# Designing an antibody Fv against a PqqD family chaperone

The target was a PqqD family peptide modification chaperone from an Actinomycetes bacterium, possibly one domain of a larger protein. The binding site lay along its strands and adjoining loops, beside a helical surface.

Target: MMPFADEVVRSGFVPIPGASVVAAYLDDEAVLYDTSSRHSALLNRTSMVIWSGCDGRATVSEICARVARLFSLPSTAVEADVEAAIRRFGESGFLHGVDPAPEMVPPDS

Starting Fv: VH: QVQLVQSGAEVKKPGSSVKVSCKASGYTFKGLLLHWVRQAPGQGLEWMGVIITSANHQDYNQRFKGRVTITADESTSTAYMELSSLRSEDTAVYYCARTESKSSALAYWGQGTLVTVSS VL: DIVMTQTPLSLSVTPGQPASISCRSSRSLEYELDNTALHWYLQKPGQSPQLLIYKASNRFIGVPDRFSGSGSGTDFTLKISRVEAEDVGVYYCSQSFKFPVTFGQGTKLEIK

A model of the two together, with the target as the first chain:
């Protein structure tokens, strides 16, 4: 598993959910459980919406656009919160690490 | 509205197994977490494990690894905890407890099942 | 495993006086956006534990408003503004941040 911590969350970054992460949904909240680390997290409504966009296909920019649309705000108004949430997901081990670009130094550096 | 009713007290010999049941009534939600917690006489609370029914997955306290099995039967709304290779130190009250939709807290607890292990 | 440390382990309180119980976790129980995986339970003599406070500060249904919870990160407090005889029992804090779920050792509250 590649280290993910300290990677800059950028508009082109594509968050990938960890392979061992299980979600259980409860009304406007979600419980995430990583079967390998045994970390369990309760997500509030906003974090749940952001997590739902972390599908391994959408970029951070696209996730911001979806969140902004749902809350009737400009994308720039939600960008910091979305980036911070995605960083927290990664720091908690719920996201698989991904190199942001081919020209970046690989994780083995 | 939610009630957790556990099976009755048991007296067991060392080396045997016990299986405690926990029947839920009131209503059922997908994504329920059902936990087992025990309390030895005069002691605090000790988590034994959980079943995450929507994912059909269990996690156990490593202190009990190999001795605890947690299962659920959705058709009867009943969960079970089996503890094998019993020792006198396993004498305790065993509780089932489950979450509700607003948090991961243990919102509803069964009445407890006393298991006494003596020779 | 996350260690939960309660202080004091025992309280003796005159009826009508306040009580305060501290709980410290060995790591932060915070997520972004105020989700705190810290909960308080009361076990009255001869009874099953009952939920008092969930997510650090939310009273569970039916819990009197003399009970309040506060704190964040690693430091949490349960307060009882005016202790009544029915509040006797053992109070536990607990975290649901990471399995195994762990509890503090308990704080026994008695009336003097």
């Amino acid at each position: 598993m590649m280290p993910f911590a300290d990677e800059v969350v950028r508009s082109g970054f594509v968050p990938i959910p960890g392979a061992s992460v299980v979600a259980a949904y409860l009304d406007d909240e979600a419980v995430l459980y990583d079967t390998s680390s045994r970390h369990s997290a309760l997500l509030n409504r906003t974090s749940m919406v952001i997590w739902s966009g972390c599908d391994g296909r959408a970029t951070v920019s696209e996730i911001c656009a979806r969140v902004a649309r749902l809350f009737s705000l400009p994308s720039t108004a939600v960008e910091a919160d979305v980036e911070a949430a995605i960083r927290r997901f990664g720091e908690s081990g719920f996201l698989h690490g991904v190199d942001p670009a081919p020209e970046m130094v690989p994780p083995d550096s | 509205q939610v009630q957790l009713v556990q099976s009755g007290a048991e007296v067991k010999k060392p080396g045997s197994s016990v299986k405690v049941s926990c029947k839920a009534s009131g209503y059922t939600f997908k994504g329920l977490l059902l936990h087992w917690v025990r309390q030895a006489p005069g002691q605090g609370l000790e988590w034994m494990g959980v079943i995450i029914t929507s994912a059909n997955h269990q996690d156990y306290n490593q202190r009990f690894k190999g001795r605890v099995t947690i299962t659920a039967d959705e058709s009867t709304s009943t969960a079970y905890m089996e503890l094998s290779s019993l020792r006198s130190e396993d004498t305790a009250v065993y509780y089932c407890a489950r979450t509700e939709s607003k948090s991961s807290a243990l919102a509803y607890w069964g009445q407890g099942t006393l298991v006494t292990v003596s020779s | 495993d996350i260690v939960m440390t309660q202080t004091p382990l025992s309280l003796s309180v005159t009826p009508g006086q306040p009580a305060s119980i501290s709980c410290r976790s060995s790591r932060s129980l915070e997520y972004e956006l105020d989700n705190t995986a810290l909960h308080w339970y009361l076990q009255k003599p001869g009874q099953s534990p009952q939920l008092l406070i969930y997510k650090a500060s939310n009273r569970f249904i039916g819990v009197p408003d003399r009970f309040s919870g506060s704190g964040s990160g690693t430091d949490f407090t349960l307060k009882i503004s005016r202790v009544e005889a029915e509040d006797v029992g053992v109070y536990y804090c607990s975290q649901s941040f990471k399995f195994p779920v762990t509890f503090g050792q308990g704080t026994k509250l008695e009336i003097k």

All structures and binding changes here were computed, and none was confirmed by measurement. H: and L: mark the binder's heavy and light chains, each numbered sequentially; unprefixed residues belong to the target.

Initially, H:Asp59 hydrogen-bonded to Tyr33 and formed a salt bridge with Arg38, while L:Phe99 lay against both and Ser40. Each round added mutations to the template, the best design so far. They came in threes, so explanations are inferences.

## Round 1: valine in place of H:Gly31, leucine in place of L:Tyr31, glutamate in place of L:Pro100

This binder was predicted to underperform the template by far. L:Tyr31 had hydrogen-bonded to the Ser40 backbone, while the glycine and proline only grazed Leu26 and Arg38, respectively. Leucine lacks tyrosine's ring and hydroxyl, but with no reliable pose the cause stayed unclear.

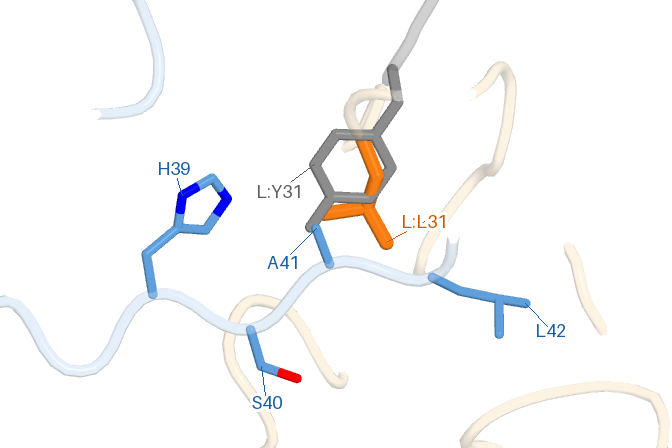
Leucine (orange) in place of L:Tyr31 (gray), overlaid on the earlier pose near target residues His39 to Leu42 (blue). Dashes in these pictures mark polar contacts in a single prediction; a bond that most other predictions lack is treated as absent in the text.

## Round 2: phenylalanine in place of H:Ser104 and L:Glu32, tyrosine in place of L:Phe97

The variant was modelled to engage the target less strongly than the template did. The serine had brushed Leu42, the glutamate had brushed Arg88, and L:Phe97 had rested on His39. Larger side chains may have crowded the interface, though no dependable pose emerged.

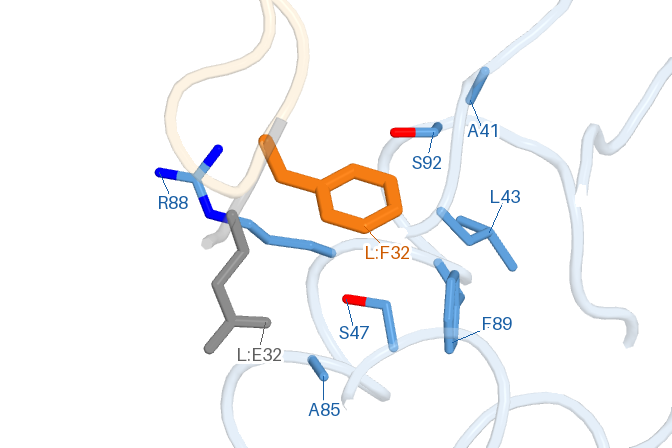
Phenylalanine in place of L:Glu32, with Ala41, Arg88 and Phe89.

## Round 3: leucine in place of H:His57, phenylalanine in place of L:Leu33, valine in place of L:Phe97

Against the template, this variant ranked far higher for predicted binding. Two previously idle positions reached the target: H:Leu57 packed against Val22, a hydrophobic match, and L:Phe33 just touched Arg88. L:Val97 traded packing on His39 for a backbone hydrogen bond with Ser40, perhaps because a smaller side chain let the backbones approach. All three were carried forward.

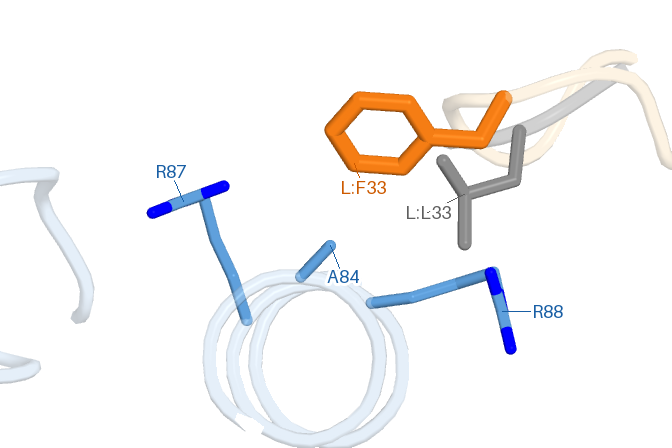
Phenylalanine in place of L:Leu33 near Arg87 and Arg88, with the old binder overlaid on the new pose.

## Round 4: methionine in place of H:Lys30, aspartate in place of H:Leu32, isoleucine in place of H:Ala55

Predicted affinity fell sharply. H:Leu32 had covered Leu26, Glu29, Ala30 and Val31; aspartate, probably ill-suited to a greasy patch with an acidic neighbour, held none of them. H:Met30 also loosened from Leu26, although H:Ile55 gained packing on Val22 and Ala24.

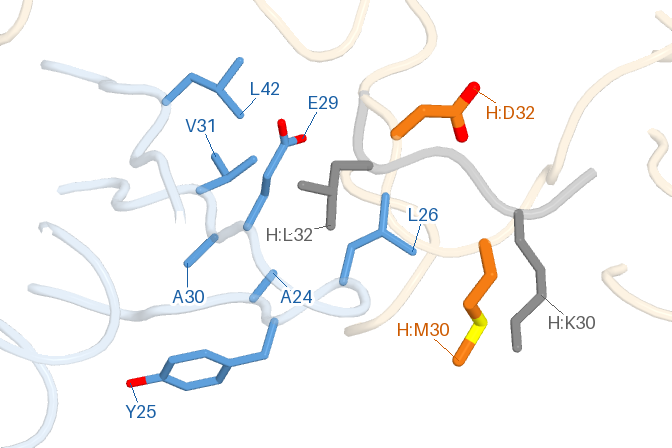
Aspartate in place of H:Leu32 and methionine in place of H:Lys30, with Leu26, Glu29 and Val31.

## Round 5: asparagine in place of H:Asp59 and L:Pro100, methionine in place of L:Phe99

In the prediction, this binder fell far short of the template and had no reliable pose. Asparagine lacks the charge that paired with Arg38, and methionine lacks the ring that lay against Tyr33, so the mutations may have undermined one anchor from both sides.

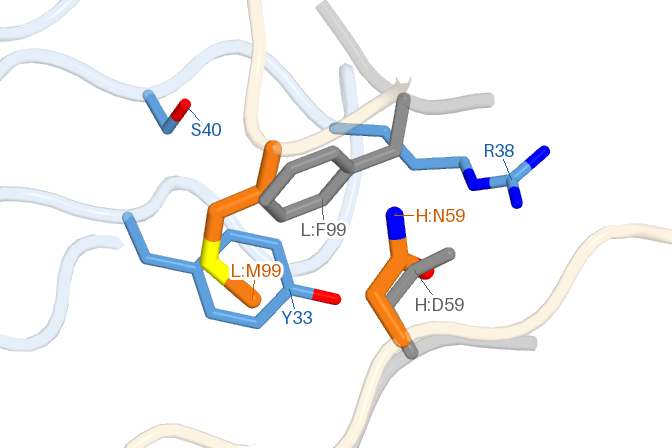
Methionine in place of L:Phe99 and asparagine in place of H:Asp59, overlaid on the earlier pose near Tyr33 and Arg38.

## Round 6: aspartate in place of H:Ser54, alanine in place of H:Asp59, tyrosine in place of L:Phe33

Modelled engagement was much weaker than the template's. H:Ala59 still touched Tyr33 but lost the hydrogen bond and the Arg38 salt bridge. The pose shifted: H:Asp54 left Ala24 and Tyr25, L:Tyr33 grazed Asn44 instead of Arg88, and H:Leu32 lost Leu26 and Glu29. New contacts elsewhere apparently did not compensate.

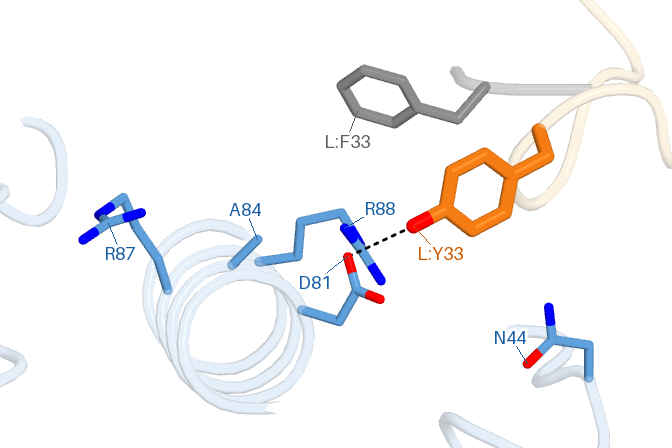
Tyrosine in place of L:Phe33, with Asn44 and Arg88.

## Round 7: glycine in place of H:Asp59, tyrosine in place of H:Glu100, arginine in place of L:Pro100

This variant ranked far below the template for predicted binding and could not be placed with confidence. Glycine removed Arg38's acidic partner, and the new arginine may have brought repulsion nearby. H:Glu100 had only skimmed Leu42.

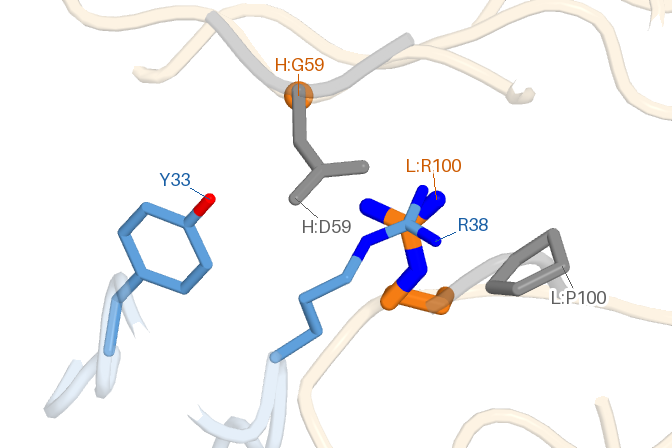
Glycine in place of H:Asp59 and arginine in place of L:Pro100, overlaid on the earlier pose near Tyr33 and Arg38.

## Round 8: phenylalanine in place of H:Ser101 and L:Tyr31, leucine in place of L:Glu32

Predicted affinity rose. L:Glu32 had sat near the like-charged Glu91; leucine removed that likely repulsion, packed against Arg88, Phe89 and Phe94, and made a backbone hydrogen bond to Arg88. L:Phe31 kept tyrosine's contact with Ser92 and added His39, Ala41 and Phe94, suggesting that this surface suited nonpolar side chains.

Nearby, L:Asp34 gained a salt bridge with Arg88. H:Phe101 merely brushed Leu42, whereas serine had rested on Glu29. This variant became the template.

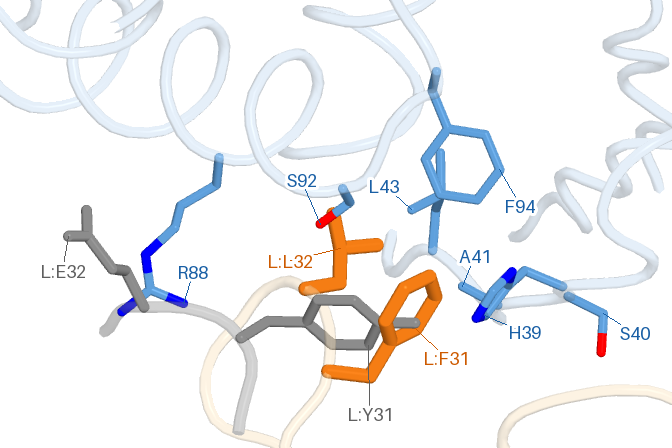
Phenylalanine in place of L:Tyr31 and leucine in place of L:Glu32, with His39, Arg88 and Phe94.

## Round 9: isoleucine in place of L:Ser96, glutamate in place of L:Phe99, leucine in place of L:Pro100

The binder was predicted to perform far worse than the template, with no trustworthy pose. The serine and proline had made only glancing contacts. Glutamate could in principle pair with Arg38, but would poorly replace a ring packed across Tyr33, Arg38 and Ser40.

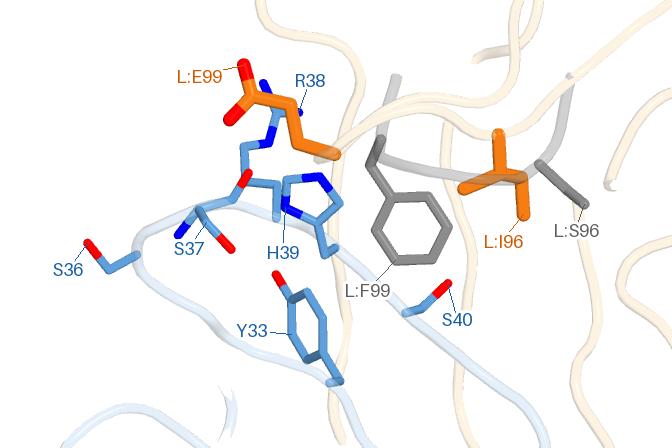
Glutamate in place of L:Phe99 and isoleucine in place of L:Ser96, overlaid on the earlier pose near Tyr33, Arg38 and Ser40.

## Round 10: threonine in place of H:Lys30, glutamate in place of H:Ser104, leucine in place of L:Val97

The variant was expected to engage less strongly than the template. H:Glu104 gained a hydrogen bond to Ser40, and L:Leu97 added His39 while keeping its backbone bond. However, H:Thr30 lost Leu26, L:Phe31 lost His39, and L:Phe33 lost Arg88 and Phe89. Local gains seemed to come at other residues' expense.

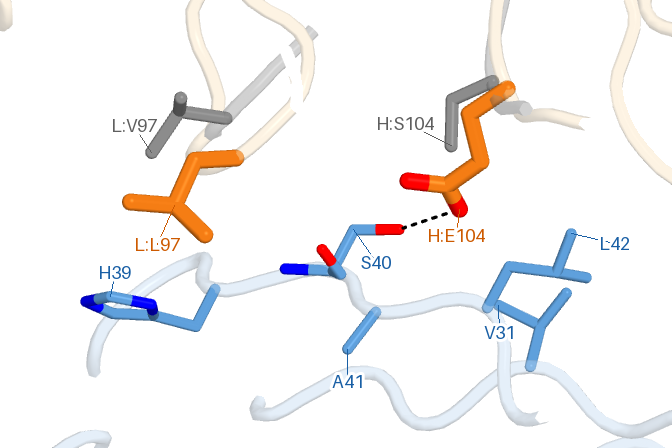
Glutamate in place of H:Ser104 and leucine in place of L:Val97, with His39, Ser40 and Leu42.

## Round 11: alanine in place of H:Ser104, isoleucine in place of L:Arg27, aspartate in place of L:Pro100

For predicted binding, this variant ranked well beneath the template, by a large margin, and its pose was unresolved. Isoleucine could not reproduce L:Arg27's hydrogen bond to His39. The proline scarcely touched Arg38, but its rigid backbone may have shaped the loop carrying L:Phe99.

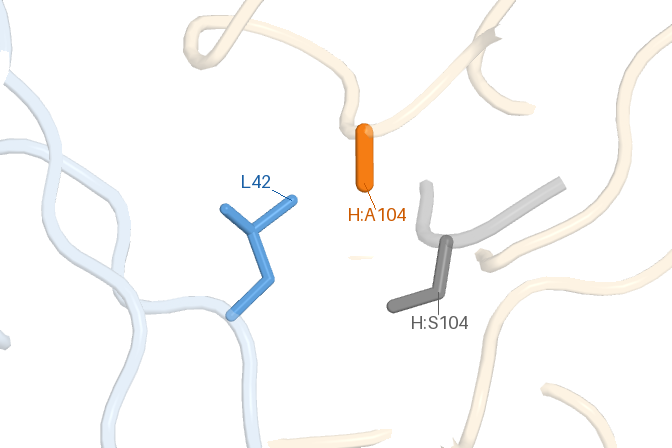
Alanine in place of H:Ser104, beside Leu42.

## Round 12: serine in place of L:Phe31, alanine in place of L:Asp34, asparagine in place of L:Phe99

Computed affinity dropped steeply, and no reliable pose remained. The mutations removed Arg88's salt-bridge partner and two well-packed rings, one against His39 and Phe94, the other against Tyr33. Small polar side chains probably could not fill those spaces.

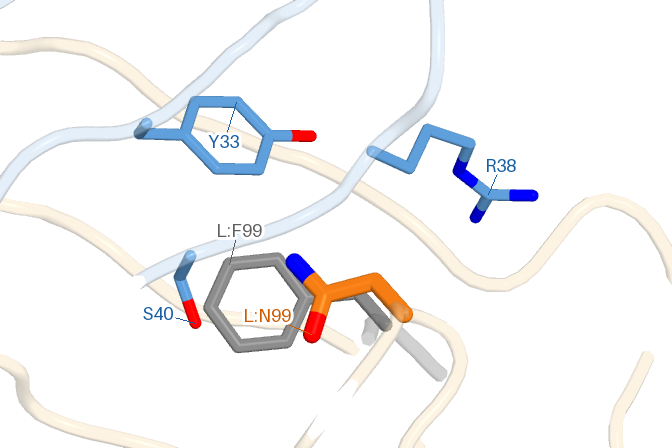
Asparagine in place of L:Phe99, with Tyr33, Arg38 and Ser40.

## Round 13: tyrosine in place of H:Leu57 and L:Leu32, glycine in place of L:Pro100

This binder was predicted to trail the template badly and could not be confidently positioned. H:Leu57 had fitted against Val22 and Tyr33, and L:Leu32 against Arg88, Phe89 and Phe94. Tyrosine may have been too bulky, or glycine may have loosened the loop.

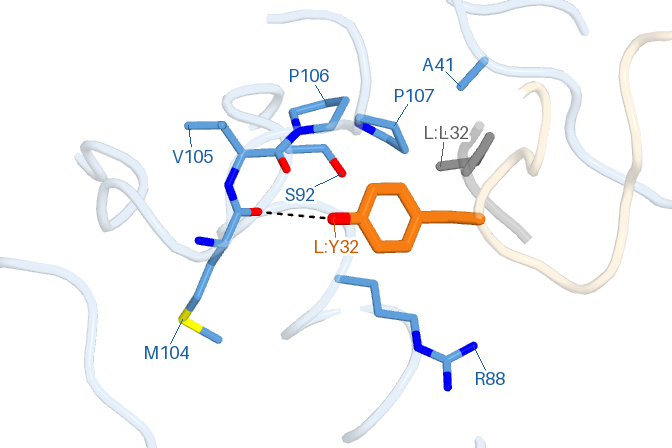
Tyrosine in place of L:Leu32, with Ala41, Arg88 and Ser92.

## Round 14: phenylalanine in place of H:Leu33, serine in place of H:Asp59, tyrosine in place of L:Phe99

Modelled engagement was far weaker than the template's, again without a dependable pose. H:Leu33 had rested on Val31. Tyrosine preserved the ring at L:99, but serine could not salt-bridge to Arg38, so tyrosine's own effect remained unknown.

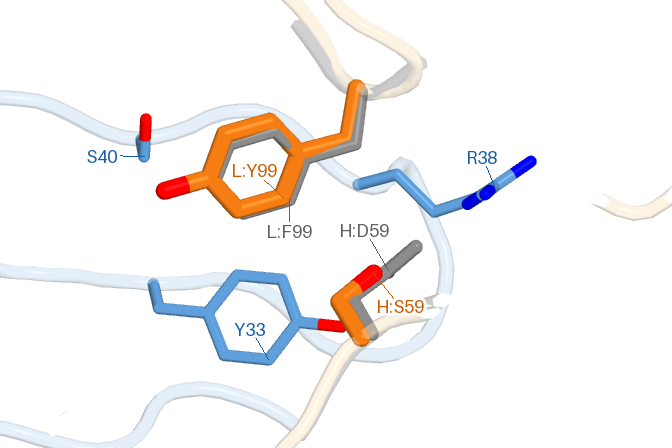
Tyrosine in place of L:Phe99 and serine in place of H:Asp59, overlaid on the earlier pose near Tyr33 and Arg38.

## Round 15: lysine in place of H:Ser104, leucine in place of L:Phe33, aspartate in place of L:Val97

Compared with the template, the variant ranked lower for predicted binding. H:Lys104 hydrogen-bonded to Ser40, but L:Asp97 lost its backbone bond there and L:Phe99 lost its Ser40 packing. L:Leu33 left Ser47 and Ala85 and reached Ala41, Ser92 and Phe94, perhaps displacing its neighbours: L:Phe31 lost Phe94 and L:Leu32 lost Phe89.

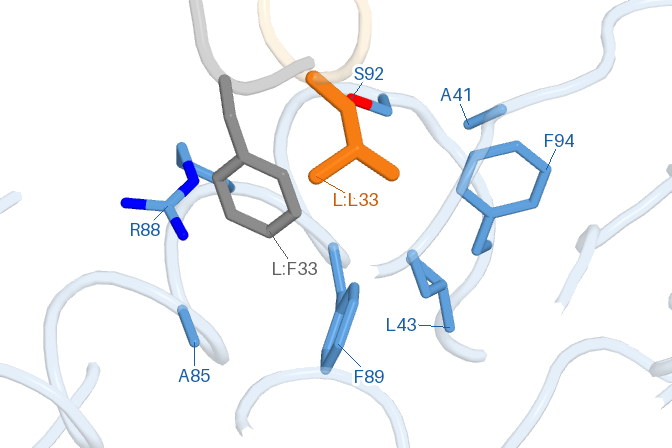
Leucine in place of L:Phe33, with Ala85, Arg88, Phe89 and Phe94.

## Round 16: phenylalanine in place of H:Lys30, valine in place of H:Ala55, isoleucine in place of H:Thr99

Predicted affinity went up. H:Val55 turned a light touch on Ala24 into packing, H:Ile99 newly grazed Leu42, and H:Phe101 settled against Leu42, Leu43 and Asn44. This largely hydrophobic gain plausibly outweighed H:Phe30 losing Leu26 and H:Leu33 losing Val31. All three mutations joined the template.

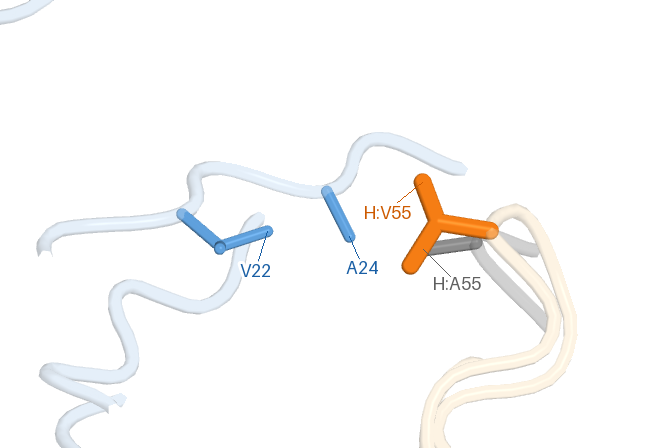
Valine in place of H:Ala55, with Val22 and Ala24.

## Round 17: alanine in place of H:Phe101 and H:Ser104, tryptophan in place of L:Leu32

The binder was predicted to underperform the template. H:Ala101 kept Glu29 but no longer reached Leu42, Leu43 or Asn44, while H:Ala104 brushed Leu42 as serine had. L:Trp32 kept Phe89 but exchanged Arg88 and Phe94 for Ala41 and Leu43, suggesting that the large ring needed a different seat.

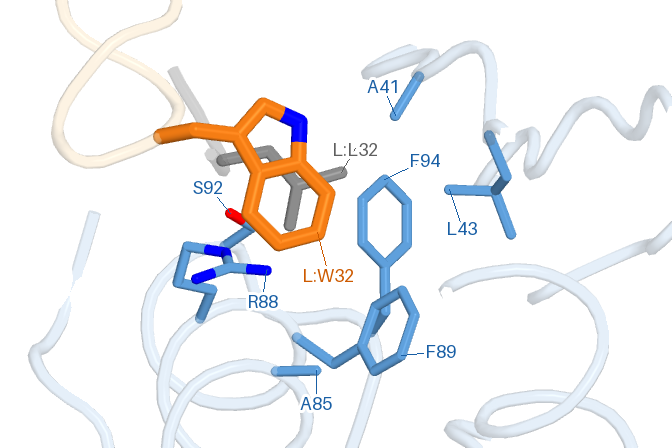
Tryptophan in place of L:Leu32, with Ala41, Leu43 and Phe89.

## Round 18: tyrosine in place of H:Thr28, lysine in place of H:Gly31, threonine in place of L:Phe31

This variant was modelled to engage less strongly than the template. H:Tyr28 and H:Lys31 both gained packing on Leu26, but H:Leu32 lost Tyr25, Glu29 and Ala30. L:Thr31, presumably too small, kept none of the ring's contacts with His39, Ala41, Ser92 and Phe94.

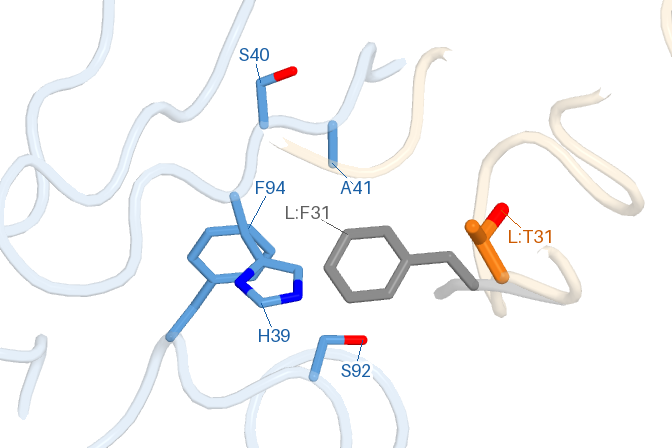
Threonine in place of L:Phe31, with His39, Ala41, Ser92 and Phe94.

## The best design

The round 16 design, which included the mutations from rounds 3 and 8, was best overall. It ranked far above the start for predicted binding, with a confidently modelled interface.

Final Fv: VH: QVQLVQSGAEVKKPGSSVKVSCKASGYTFFGLLLHWVRQAPGQGLEWMGVIITSVNLQDYNQRFKGRVTITADESTSTAYMELSSLRSEDTAVYYCARIEFKSSALAYWGQGTLVTVSS VL: DIVMTQTPLSLSVTPGQPASISCRSSRSLEFLFDNTALHWYLQKPGQSPQLLIYKASNRFIGVPDRFSGSGSGTDFTLKISRVEAEDVGVYYCSQSVKFPVTFGQGTKLEIK

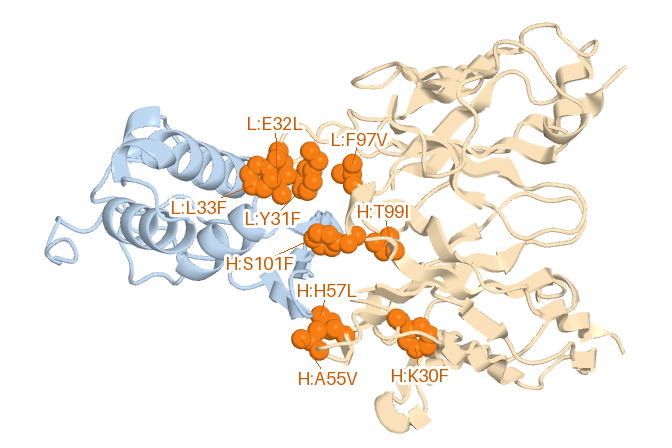
The final complex, with the target pale blue, the binder pale orange and side chains differing from the start as orange spheres.

## What this target wants from a binder

The predictions favored an anchor around Tyr33, Arg38 and Ser40: an acid at H:59, phenylalanine at L:99, and backbone hydrogen bonds from H:Tyr60, L:Val97 and L:Phe99. Every variant replacing H:Asp59, L:Phe99 or L:Pro100 fared far worse, although none of these mutations was isolated.

Around that anchor, they favored fitted hydrophobic side chains. L:Phe31, L:Leu32 and L:Phe33 covered the surface around Arg88, Phe89 and Phe94, with L:Asp34 pairing with Arg88 and L:Arg27 bonding to His39. H:Leu32, H:Val55 and H:Leu57 covered the strands near Val22, Ala24 and Val31, and H:Phe101 covered Leu42 and Leu43.

The predictions argued against acids at H:32, L:32 or L:97, non-aromatic residues at L:31, large rings at L:32 and shrinking H:Phe101. No variant replacing H:Ser104 improved, even with new hydrogen bonds, so a new contact was best judged alongside what the rest of the interface lost.